# Tuning a minibinder against an L,D-TPase domain protein

The target is an L,D-TPase catalytic domain-containing protein from Acetobacteraceae.

Target sequence: MHDSTISALCGSGIDRPKPTGKTIDMIHAILSPESGCTAQLHCADRIFTAVIGTSGVTLHKREGDHATPAGTLLLRKVFYRADRIKRPEIGAAGPGGHCLSLEPISPRDGWCDDVEHADYNRQITLPHPARHELLWRDDHLYDIVVVLGYNDDPIIPGRGSAIFLHLQSPDRRPTEGCIALTEADLRNVLARGLVSIDVQPAG

Starting binder: VTYDDLSPEDQERYARIYIAIYRRVKRRNGGRIPTHEQEILIEEIAAEYAKQGRSSDEDLAEIVAEYEARQ

The predicted pose of the binder on its target:
């Protein structure tokens, strides 16, 4: 099997596990806000254009403030619309070559954004009584969507929820606080084995 | 006093206090979630009372009344 300088890819074809004891370098990106609602995502030797929340980047995020949180956001898991698009490639990273979890989205997949509920800022199964987003969207924004580790260890009420890395709209509108890339760019960073995004504060 | 200044034990109290005030504000807002300005005040009061070690049901009624007094 041809092997390049890119980390081993998860979920592609017939997999061969990496030898035990090898470490694959972890890819940590830096997100640098620009004027307006765009940002530069510096990932390895590439710079990608991202779109962020309509309120820009904040150090003090609150639920509903439409801002992208500053700080280090770990990639937790990946969802995709298996009914619409090919499975994204996920690069292996770190000790033992571990890969992010990758799951197809179903119409029953939701994300709780109800501050009062015990499931606040967690994945839920629908139907569910709490206020929530549907991950099964009519548009294409969540055709690939990555859960980012914002306000999830511990979950603090009111500090914000549902911060994802997902696809840009065709007209590249600002997000409600998520980070968005084109499909080509998101597939690229996932295939490289991106593990975290360090969101720099504005200014 | 902010959340990050609190001990882990006080952070648990903070969560209960925050939600108690949040529910009252949402009710007063006709079911809409608190505004940005309202959330700032909820945070301040929740941190103050959590640091005092207060979170009993009787405390929560007093704490909600304090929020309303500062409106």
């Amino acid at each position: 099997m041809h092997d390049s300088t890119i980390s081993a890819l998860c979920g592609s074809g017939i997999d061969r596990p990496k030898p035990t004891g090898k470490t694959i370098d972890m890819i940590h990106a830096i997100l640098s806000p620009e004027s307006g609602c765009t940002a530069q995502l510096h990932c390895a030797d590439r710079i990608f254009t991202a779109v962020i929340g309509t309120s820009g980047v904040t150090l003090h995020k609150r639920e509903g403030d439409h801002a992208t949180p500053a700080g280090t956001l770990l990639l937790r898991k990946v969802f995709y619309r298996a009914d619409r698009i090919k499975r994204p490639e996920i690069g292996a990273a770190g000790p033992g070559g571990h890969c992010l979890s990758l799951e197809p989205i179903s119409p029953r997949d939701g994300w709780c954004d109800d501050v009062e509920h015990a499931d606040y800022n967690r994945q839920i199964t629908l139907p569910h009584p709490a206020r929530h987003e549907l991950l099964w969207r009519d548009d294409h924004l969540y055709d690939i969507v990555v859960v980012l580790g914002y306000n999830d260890d511990p979950i603090i009420p009111g500090r914000g929820s549902a911060i994802f890395l997902h696809l840009q709209s065709p007209d590249r509108r600002p997000t409600e606080g998520c980070i968005a890339l084109t499909e080509a760019d998101l597939r690229n960073v996932l295939a490289r084995g991106l593990v975290s995004i360090d969101v720099q504060p504005a200014g | 006093v902010t959340y990050d200044d609190l001990s882990p034990e006080d952070q648990e109290r903070y969560a209960r206090i925050y939600i108690a005030i949040y529910r009252r504000v949402k009710r007063r807002n006709g079911g809409r979630i608190p505004t940005h300005e309202q959330e700032i005040l909820i945070e301040e009061i929740a941190a103050e009372y959590a640091k005092q070690g207060r979170s009993s049901d009787e405390d929560l009624a007093e704490i909600v009344a304090e929020y309303e007094a500062r409106q």

All structures and binding outcomes here are computed, not measured.

## Trial 1

The binder's Tyr22 rests on target Val115 and Glu116, its Lys26 forms a salt bridge with Glu116, and its Glu39 grazes target Arg62, Glu63 and Gly158. Is Y22R+K26R+E39F predicted to improve binding, or is it a liability?

It is a large liability, with no reliable bound structure. Losing the ring against Val115 may contribute, but the mutations cannot be separated. The starting design remains the running best.

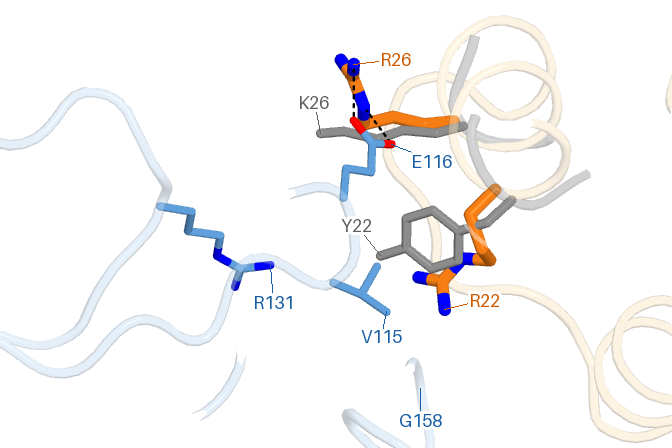
Y22R+K26R near target Val115 and Glu116, with old side chains gray, new ones orange and target residues blue. In every panel, a dashed line is a polar contact in that particular model; the text follows the consensus of the predictions, so the two can differ.

## Trial 2

On the binder's first helix, Ile19 contacts target Pro157 and Arg23 pairs with target Glu116. Following I19R+R23K, how does predicted binding compare with the running best?

It is better, and both mutations carry forward. Arg19 lies against Glu116 and hydrogen-bonds to the target backbone at Val115 and His117. Lys23 touches Glu116 without the salt bridge, while binder Glu43 gains one with target Arg159. Arginine's long reach and hydrogen-bond donors probably suit this loop's backbone carbonyls.

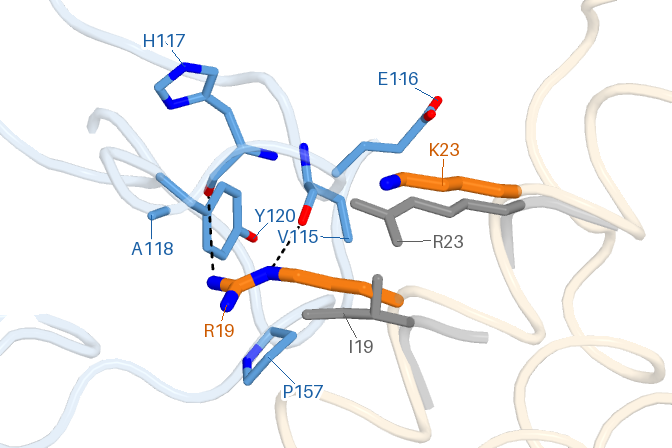
I19R+R23K beside target Val115, Glu116, His117 and Pro157.

## Trial 3

Binder Tyr18 covers target Val115, Pro157 and Gly158, Arg19 holds the target backbone, and Glu39 now pairs with target Arg62. With Y18R+R19L+E39Q, does the modelled binder become less sticky?

Yes, far less, and no convincing complex emerges. Ring packing, side-chain hydrogen bonds at 19 and a charge pair are removed together, so any could be responsible.

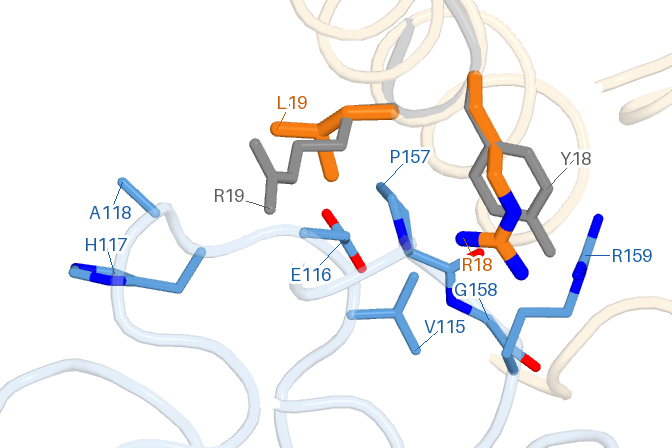
Y18R+R19L overlaid on the earlier pose, near target Val115, His117 and Pro157.

## Trial 4

Tyr3, in the binder's opening loop, lies on target Pro154 and Ile156, while binder Glu39 pairs with target Arg62. What happens to predicted affinity with Y3R+E39D?

It falls. Asp39 keeps the salt bridge, but Arg3 only brushes Pro154. Although Arg19 picks up target Pro157, the likelier influence is the loss of an aromatic ring from a nonpolar patch.

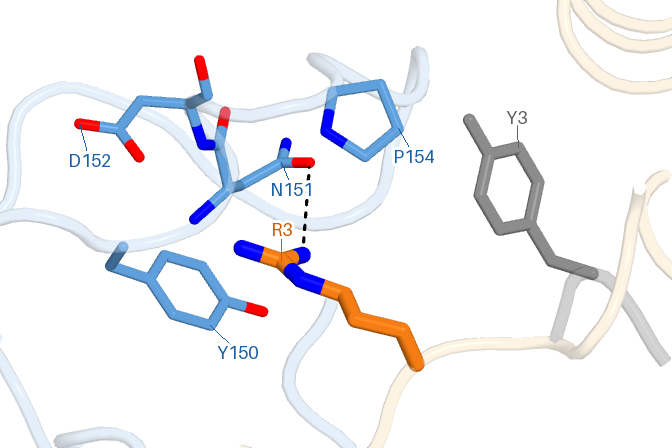
Y3R near target Asp152 and Pro154, with the old binder overlaid on the new pose.

## Trial 5

Binder Tyr18 sits on target Val115, Pro157 and Gly158, and Glu39, on the second helix, pairs with target Arg62. Is Y18F+E39Y an expected improvement or a liability?

It is an improvement, and becomes the running best. Phe18 keeps the same partners. Tyr39 lies against Arg62 and hydrogen-bonds to the backbone of target Glu63. Binder Ile33 also reaches target Gly64, while binder His36 loosens from Arg62. Tyrosine's combination of ring and hydroxyl plausibly outweighs the lost salt bridge.

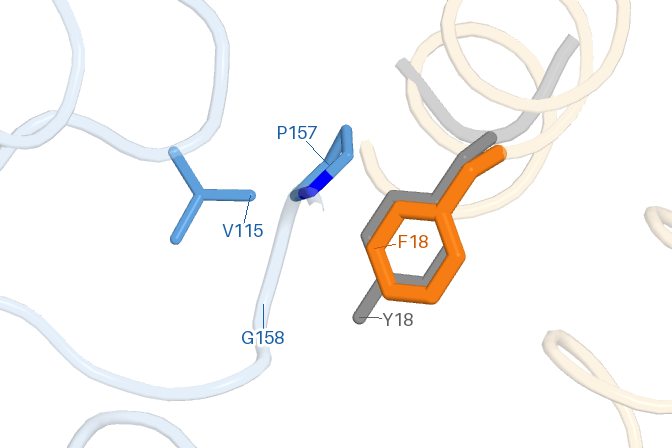
Y18F against target Val115, Pro157 and Gly158.

## Trial 6

Binder His36 and Ile40 only skim target Arg62, and Arg70, on the third helix, has no lasting contact. After H36L+I40A+R70L, how does modelled binding compare with the running best?

It is far worse. Leu36 still skims Arg62, while Ala40 and Leu70 stay clear. Binder Tyr39 gains target Gly158, but Arg19 loses its hydrogen bond to target His117. That indirect loss may matter, though these small changes hardly explain so large a drop.

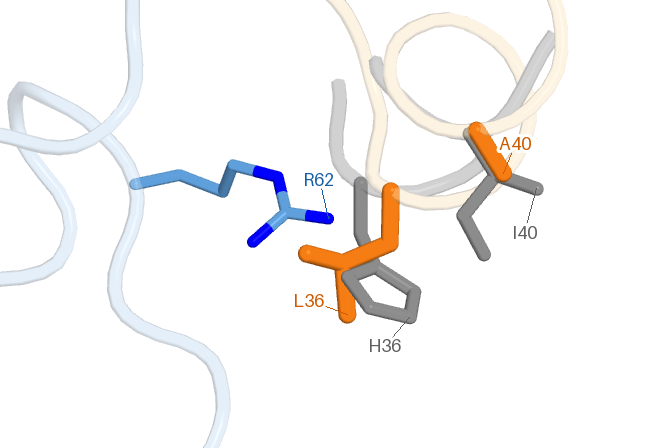
H36L+I40A near target Arg62.

## Trial 7

Glu58 and Val64, on the binder's third helix, make no persistent target contact. Does E58K+V64L make the binder less sticky in the prediction?

Yes, much less, with no dependable placement on the target. Contacts do not explain this; the charge reversal or the bulkier leucine might disturb the binder's own fold.

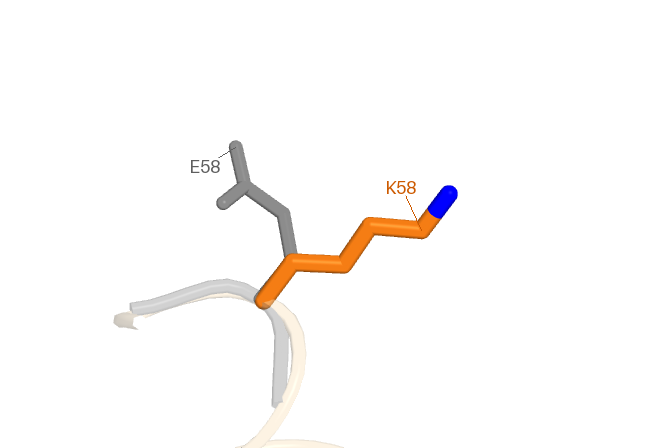
E58K overlaid on the earlier pose, with no target residue near enough to draw.

## Trial 8

Binder Phe18 covers target Val115, Pro157 and Gly158, Ile40 grazes target Arg62, and Glu68 is away from the interface. How does predicted affinity change with F18Y+I40A+E68D?

It rises, and all three mutations join the running best. Tyr18 keeps the same partners, Ala40 grazes Arg62, and Asp68 remains clear. Binder His36 gains a hydrogen bond to Arg62, although Lys26 now lies near the similarly charged target Arg131. Perhaps the smaller alanine lets the second helix settle, but I40A also appeared in trial 6 and cannot take the credit alone.

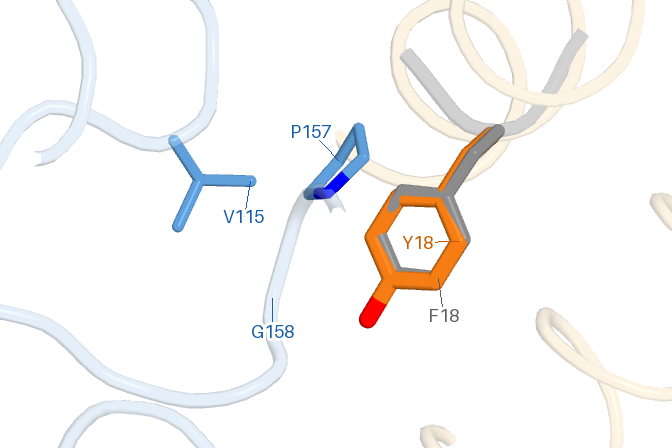
F18Y against target Val115, Pro157 and Gly158.

## Trial 9

On the binder's first helix, Asp10 has no regular target partner and Lys23 touches target Glu116. Does D10E+K23R help predicted binding, or hurt it?

Neither; it is about neutral, and the running best stays. Glu10 remains clear, while Arg23 restores the salt bridge to Glu116, which may add little because binder Lys26 already supplies one. This also points to Arg19 as the likelier source of the gain in trial 2.

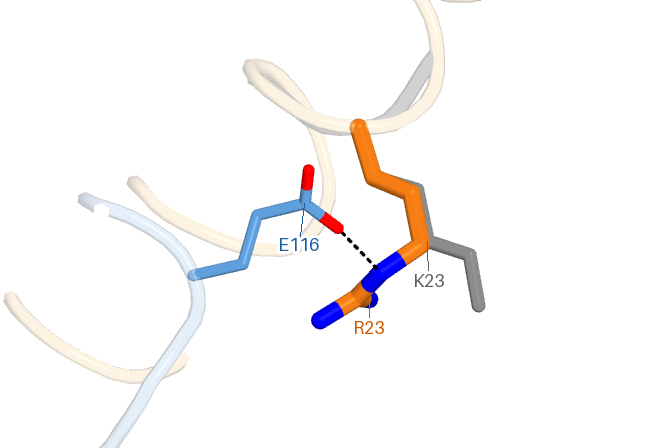
K23R beside target Glu116.

## Trial 10

Binder Lys23 touches target Glu116, Tyr39 engages target Arg62 and Glu63, and Glu43 pairs with Arg62. Following K23R+Y39W+E43K, how does computed binding compare with the running best?

It is far worse, without a trustworthy complex. K23R was tolerated in trial 9, so suspicion falls on the others. Tryptophan lacks tyrosine's hydroxyl, and Lys43 would bring positive charge toward target Arg62 and Arg159.

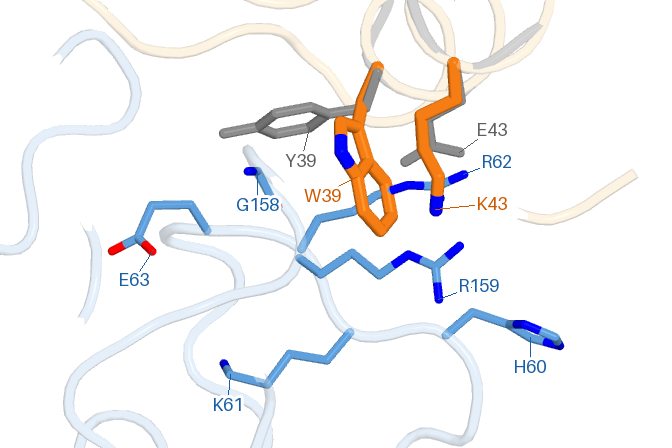
Y39W+E43K overlaid on the earlier pose, near target Arg62, Glu63 and Arg159.

## Trial 11

Binder Tyr3 contacts target Ile156, Lys26 pairs with target Glu116, and Glu43 pairs with target Arg62. With Y3V+K26Y+E43Q, is the binder expected to become less sticky?

Yes, by a wide margin, and its placement becomes uncertain. Even glutamine, shaped like glutamate, cannot form a salt bridge. Removing both charge pairs while shrinking residue 3 probably leaves too little grip.

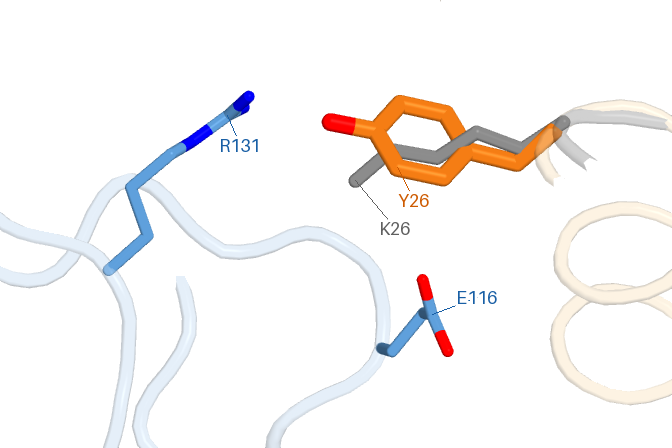
K26Y overlaid on the earlier pose, near target Glu116 and Arg131.

## Trial 12

Consider just the salt bridges from binder Lys26 to target Glu116 and from binder Glu43 to target Arg62. What does K26A+E43W do to predicted affinity?

It falls steeply, and no credible bound arrangement appears. Tyr3 is intact this time, strengthening the inference that at least one of these charges matters.

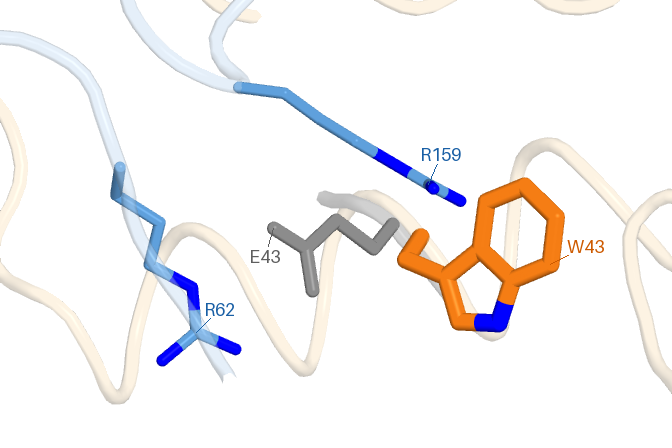
E43W overlaid on the earlier pose, near target Arg62 and Arg159.

## Trial 13

Binder Tyr22 rests on target Val115 and Glu116, and Ile33, in a binder loop, touches target Gly64. Is Y22T+I33L a predicted gain or a liability?

It is a major liability. Thr22 retains only Val115, and Leu33 moves to target Glu63 and Val115. Binder Tyr18 loses Val115, and Arg19 loses its backbone hydrogen bonds. The large ring at 22 may position its neighbours, though Leu33 could also be displacing them.

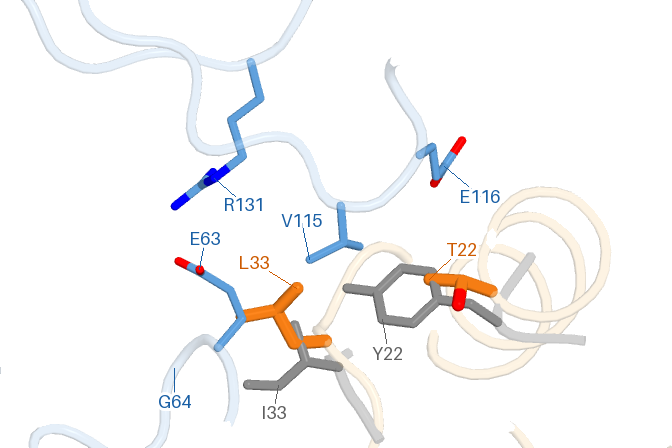
Y22T+I33L among target Glu63, Gly64, Val115 and Glu116.

## Trial 14

Binder Lys26 pairs with target Glu116 close to target Arg131, and Ile33 touches target Gly64. After K26Y+I33E, how does expected binding compare with the running best?

It is much worse, with no reliable docking. Any relief from Arg131 is probably outweighed by losing the salt bridge or by placing an acid near target Glu63.

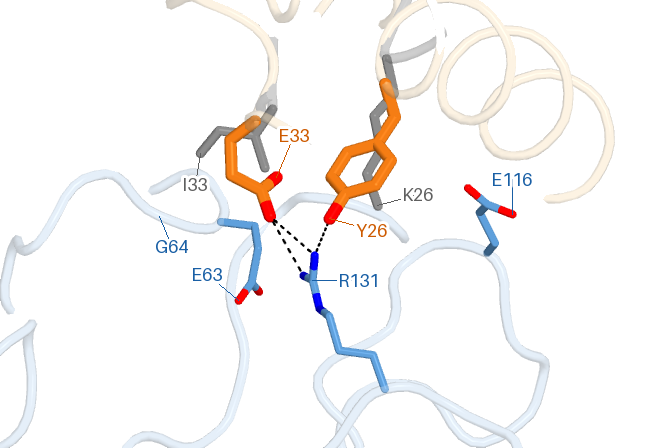
K26Y+I33E near target Glu63, Gly64, Glu116 and Arg131.

## Trial 15

Binder Arg19 bonds to the target backbone at Val115 and His117, Ile33 touches target Gly64, and Tyr39 engages target Arg62 and Glu63. Does R19K+I33F+Y39R leave the modelled binder less sticky?

Yes, far less, and no bound structure is convincing. Lysine keeps the charge but lacks arginine's broad hydrogen-bonding group, Phe33 adds bulk, and Arg39 could repel Arg62. Any of these might contribute.

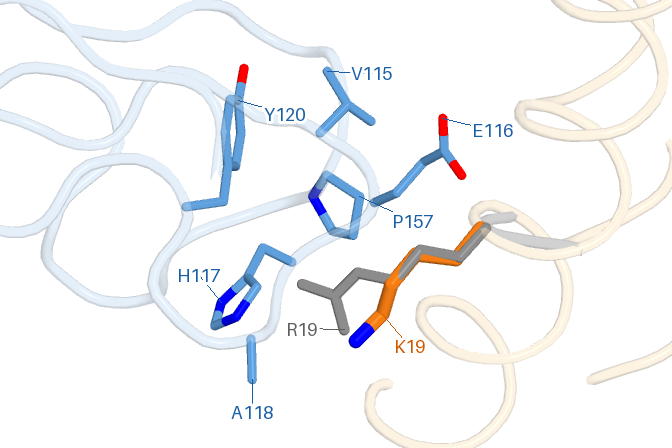
R19K overlaid on the earlier pose, near target Val115, Glu116 and His117.

## Trial 16

Binder Tyr18 spans target Val115, Pro157 and Gly158, while Lys26 pairs with target Glu116. Where does predicted affinity go with Y18M+K26E?

It drops sharply, and the binder shifts. Met18 keeps only Pro157, and Glu26 disengages. Binder Arg19 loses its backbone bonds and Tyr22 leaves Glu116, despite fresh contacts with target Ala118, Pro154 and Gly158. Repulsion from Glu116 and the missing ring could both drive the slip.

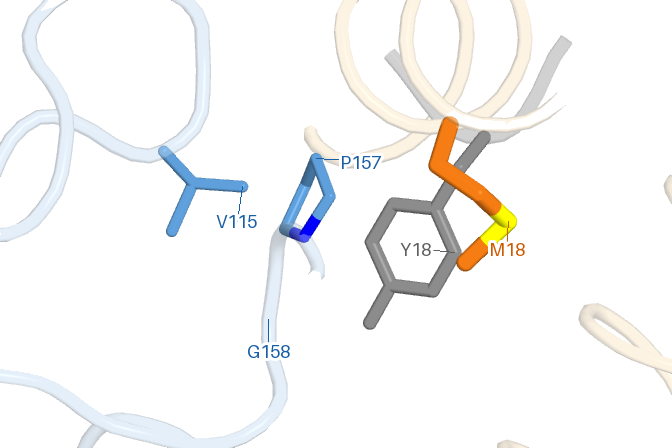
Y18M near target Val115, Pro157 and Gly158.

## Trial 17

Binder Tyr3 touches target Ile156, Lys23 touches target Glu116, and Glu43 pairs with target Arg62. Is Y3F+K23I+E43K predicted to improve binding, or is it a liability?

It is a severe liability, and the binder docks differently. Phe3 lands on target Gln40 and Ile47, Ile23 has no stable partner, and Lys43 brushes target Ser32 and Pro33. As in trial 10, reversing the charge at 43 is a plausible but unisolated cause.

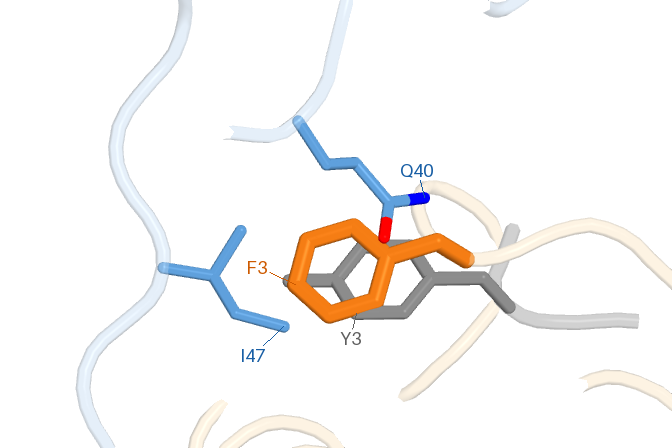
Y3F near target Gln40 and Ile47, with the old binder overlaid on the new pose.

## What this target wants

The overall best comes from trial 8 and carries I19R+R23K+E39Y+I40A+E68D relative to the start. Its predicted binding is far better, and its interface is modelled with confidence.

Final binder: VTYDDLSPEDQERYARIYRAIYKRVKRRNGGRIPTHEQYALIEEIAAEYAKQGRSSDEDLAEIVAEYDARQ

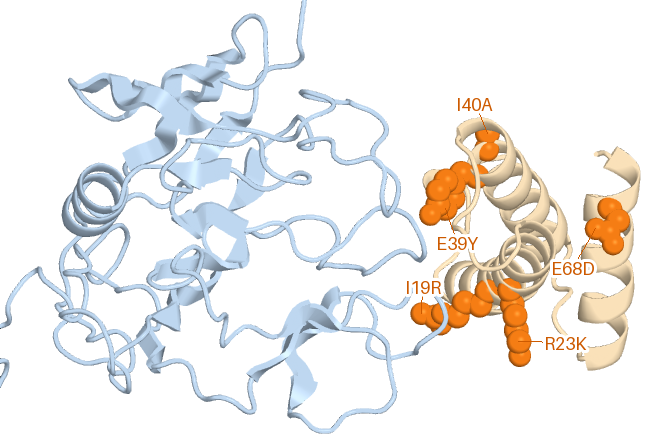
The final complex, with the target pale blue, the binder pale orange and side chains that differ from the start as orange spheres.

The predictions favor a binder that spans several target loops, though combined mutations make individual preferences tentative. On the first helix, they favor tyrosine or phenylalanine at 18 over target Val115, Pro157 and Gly158, and arginine at 19 for the target backbone at Val115 and His117. Around target Glu116, they favor tyrosine at 22, lysine or arginine at 23, and lysine at 26.

On the second helix, they favor surrounding target Arg62 with histidine at 36, glutamate at 43 and tyrosine at 39, which also bonds to the backbone of target Glu63. Binder Tyr3, Ala15 and Ile33 add packing against target Ile156, Pro157 and Gly64, respectively.

The predictions argue against removing the rings at 3, 18 and 22, neutralizing or reversing the charges at 26 and 43, and disturbing Arg19's hydrogen bonds. Even mutations on the binder's third helix, away from the target, can carry a large predicted cost.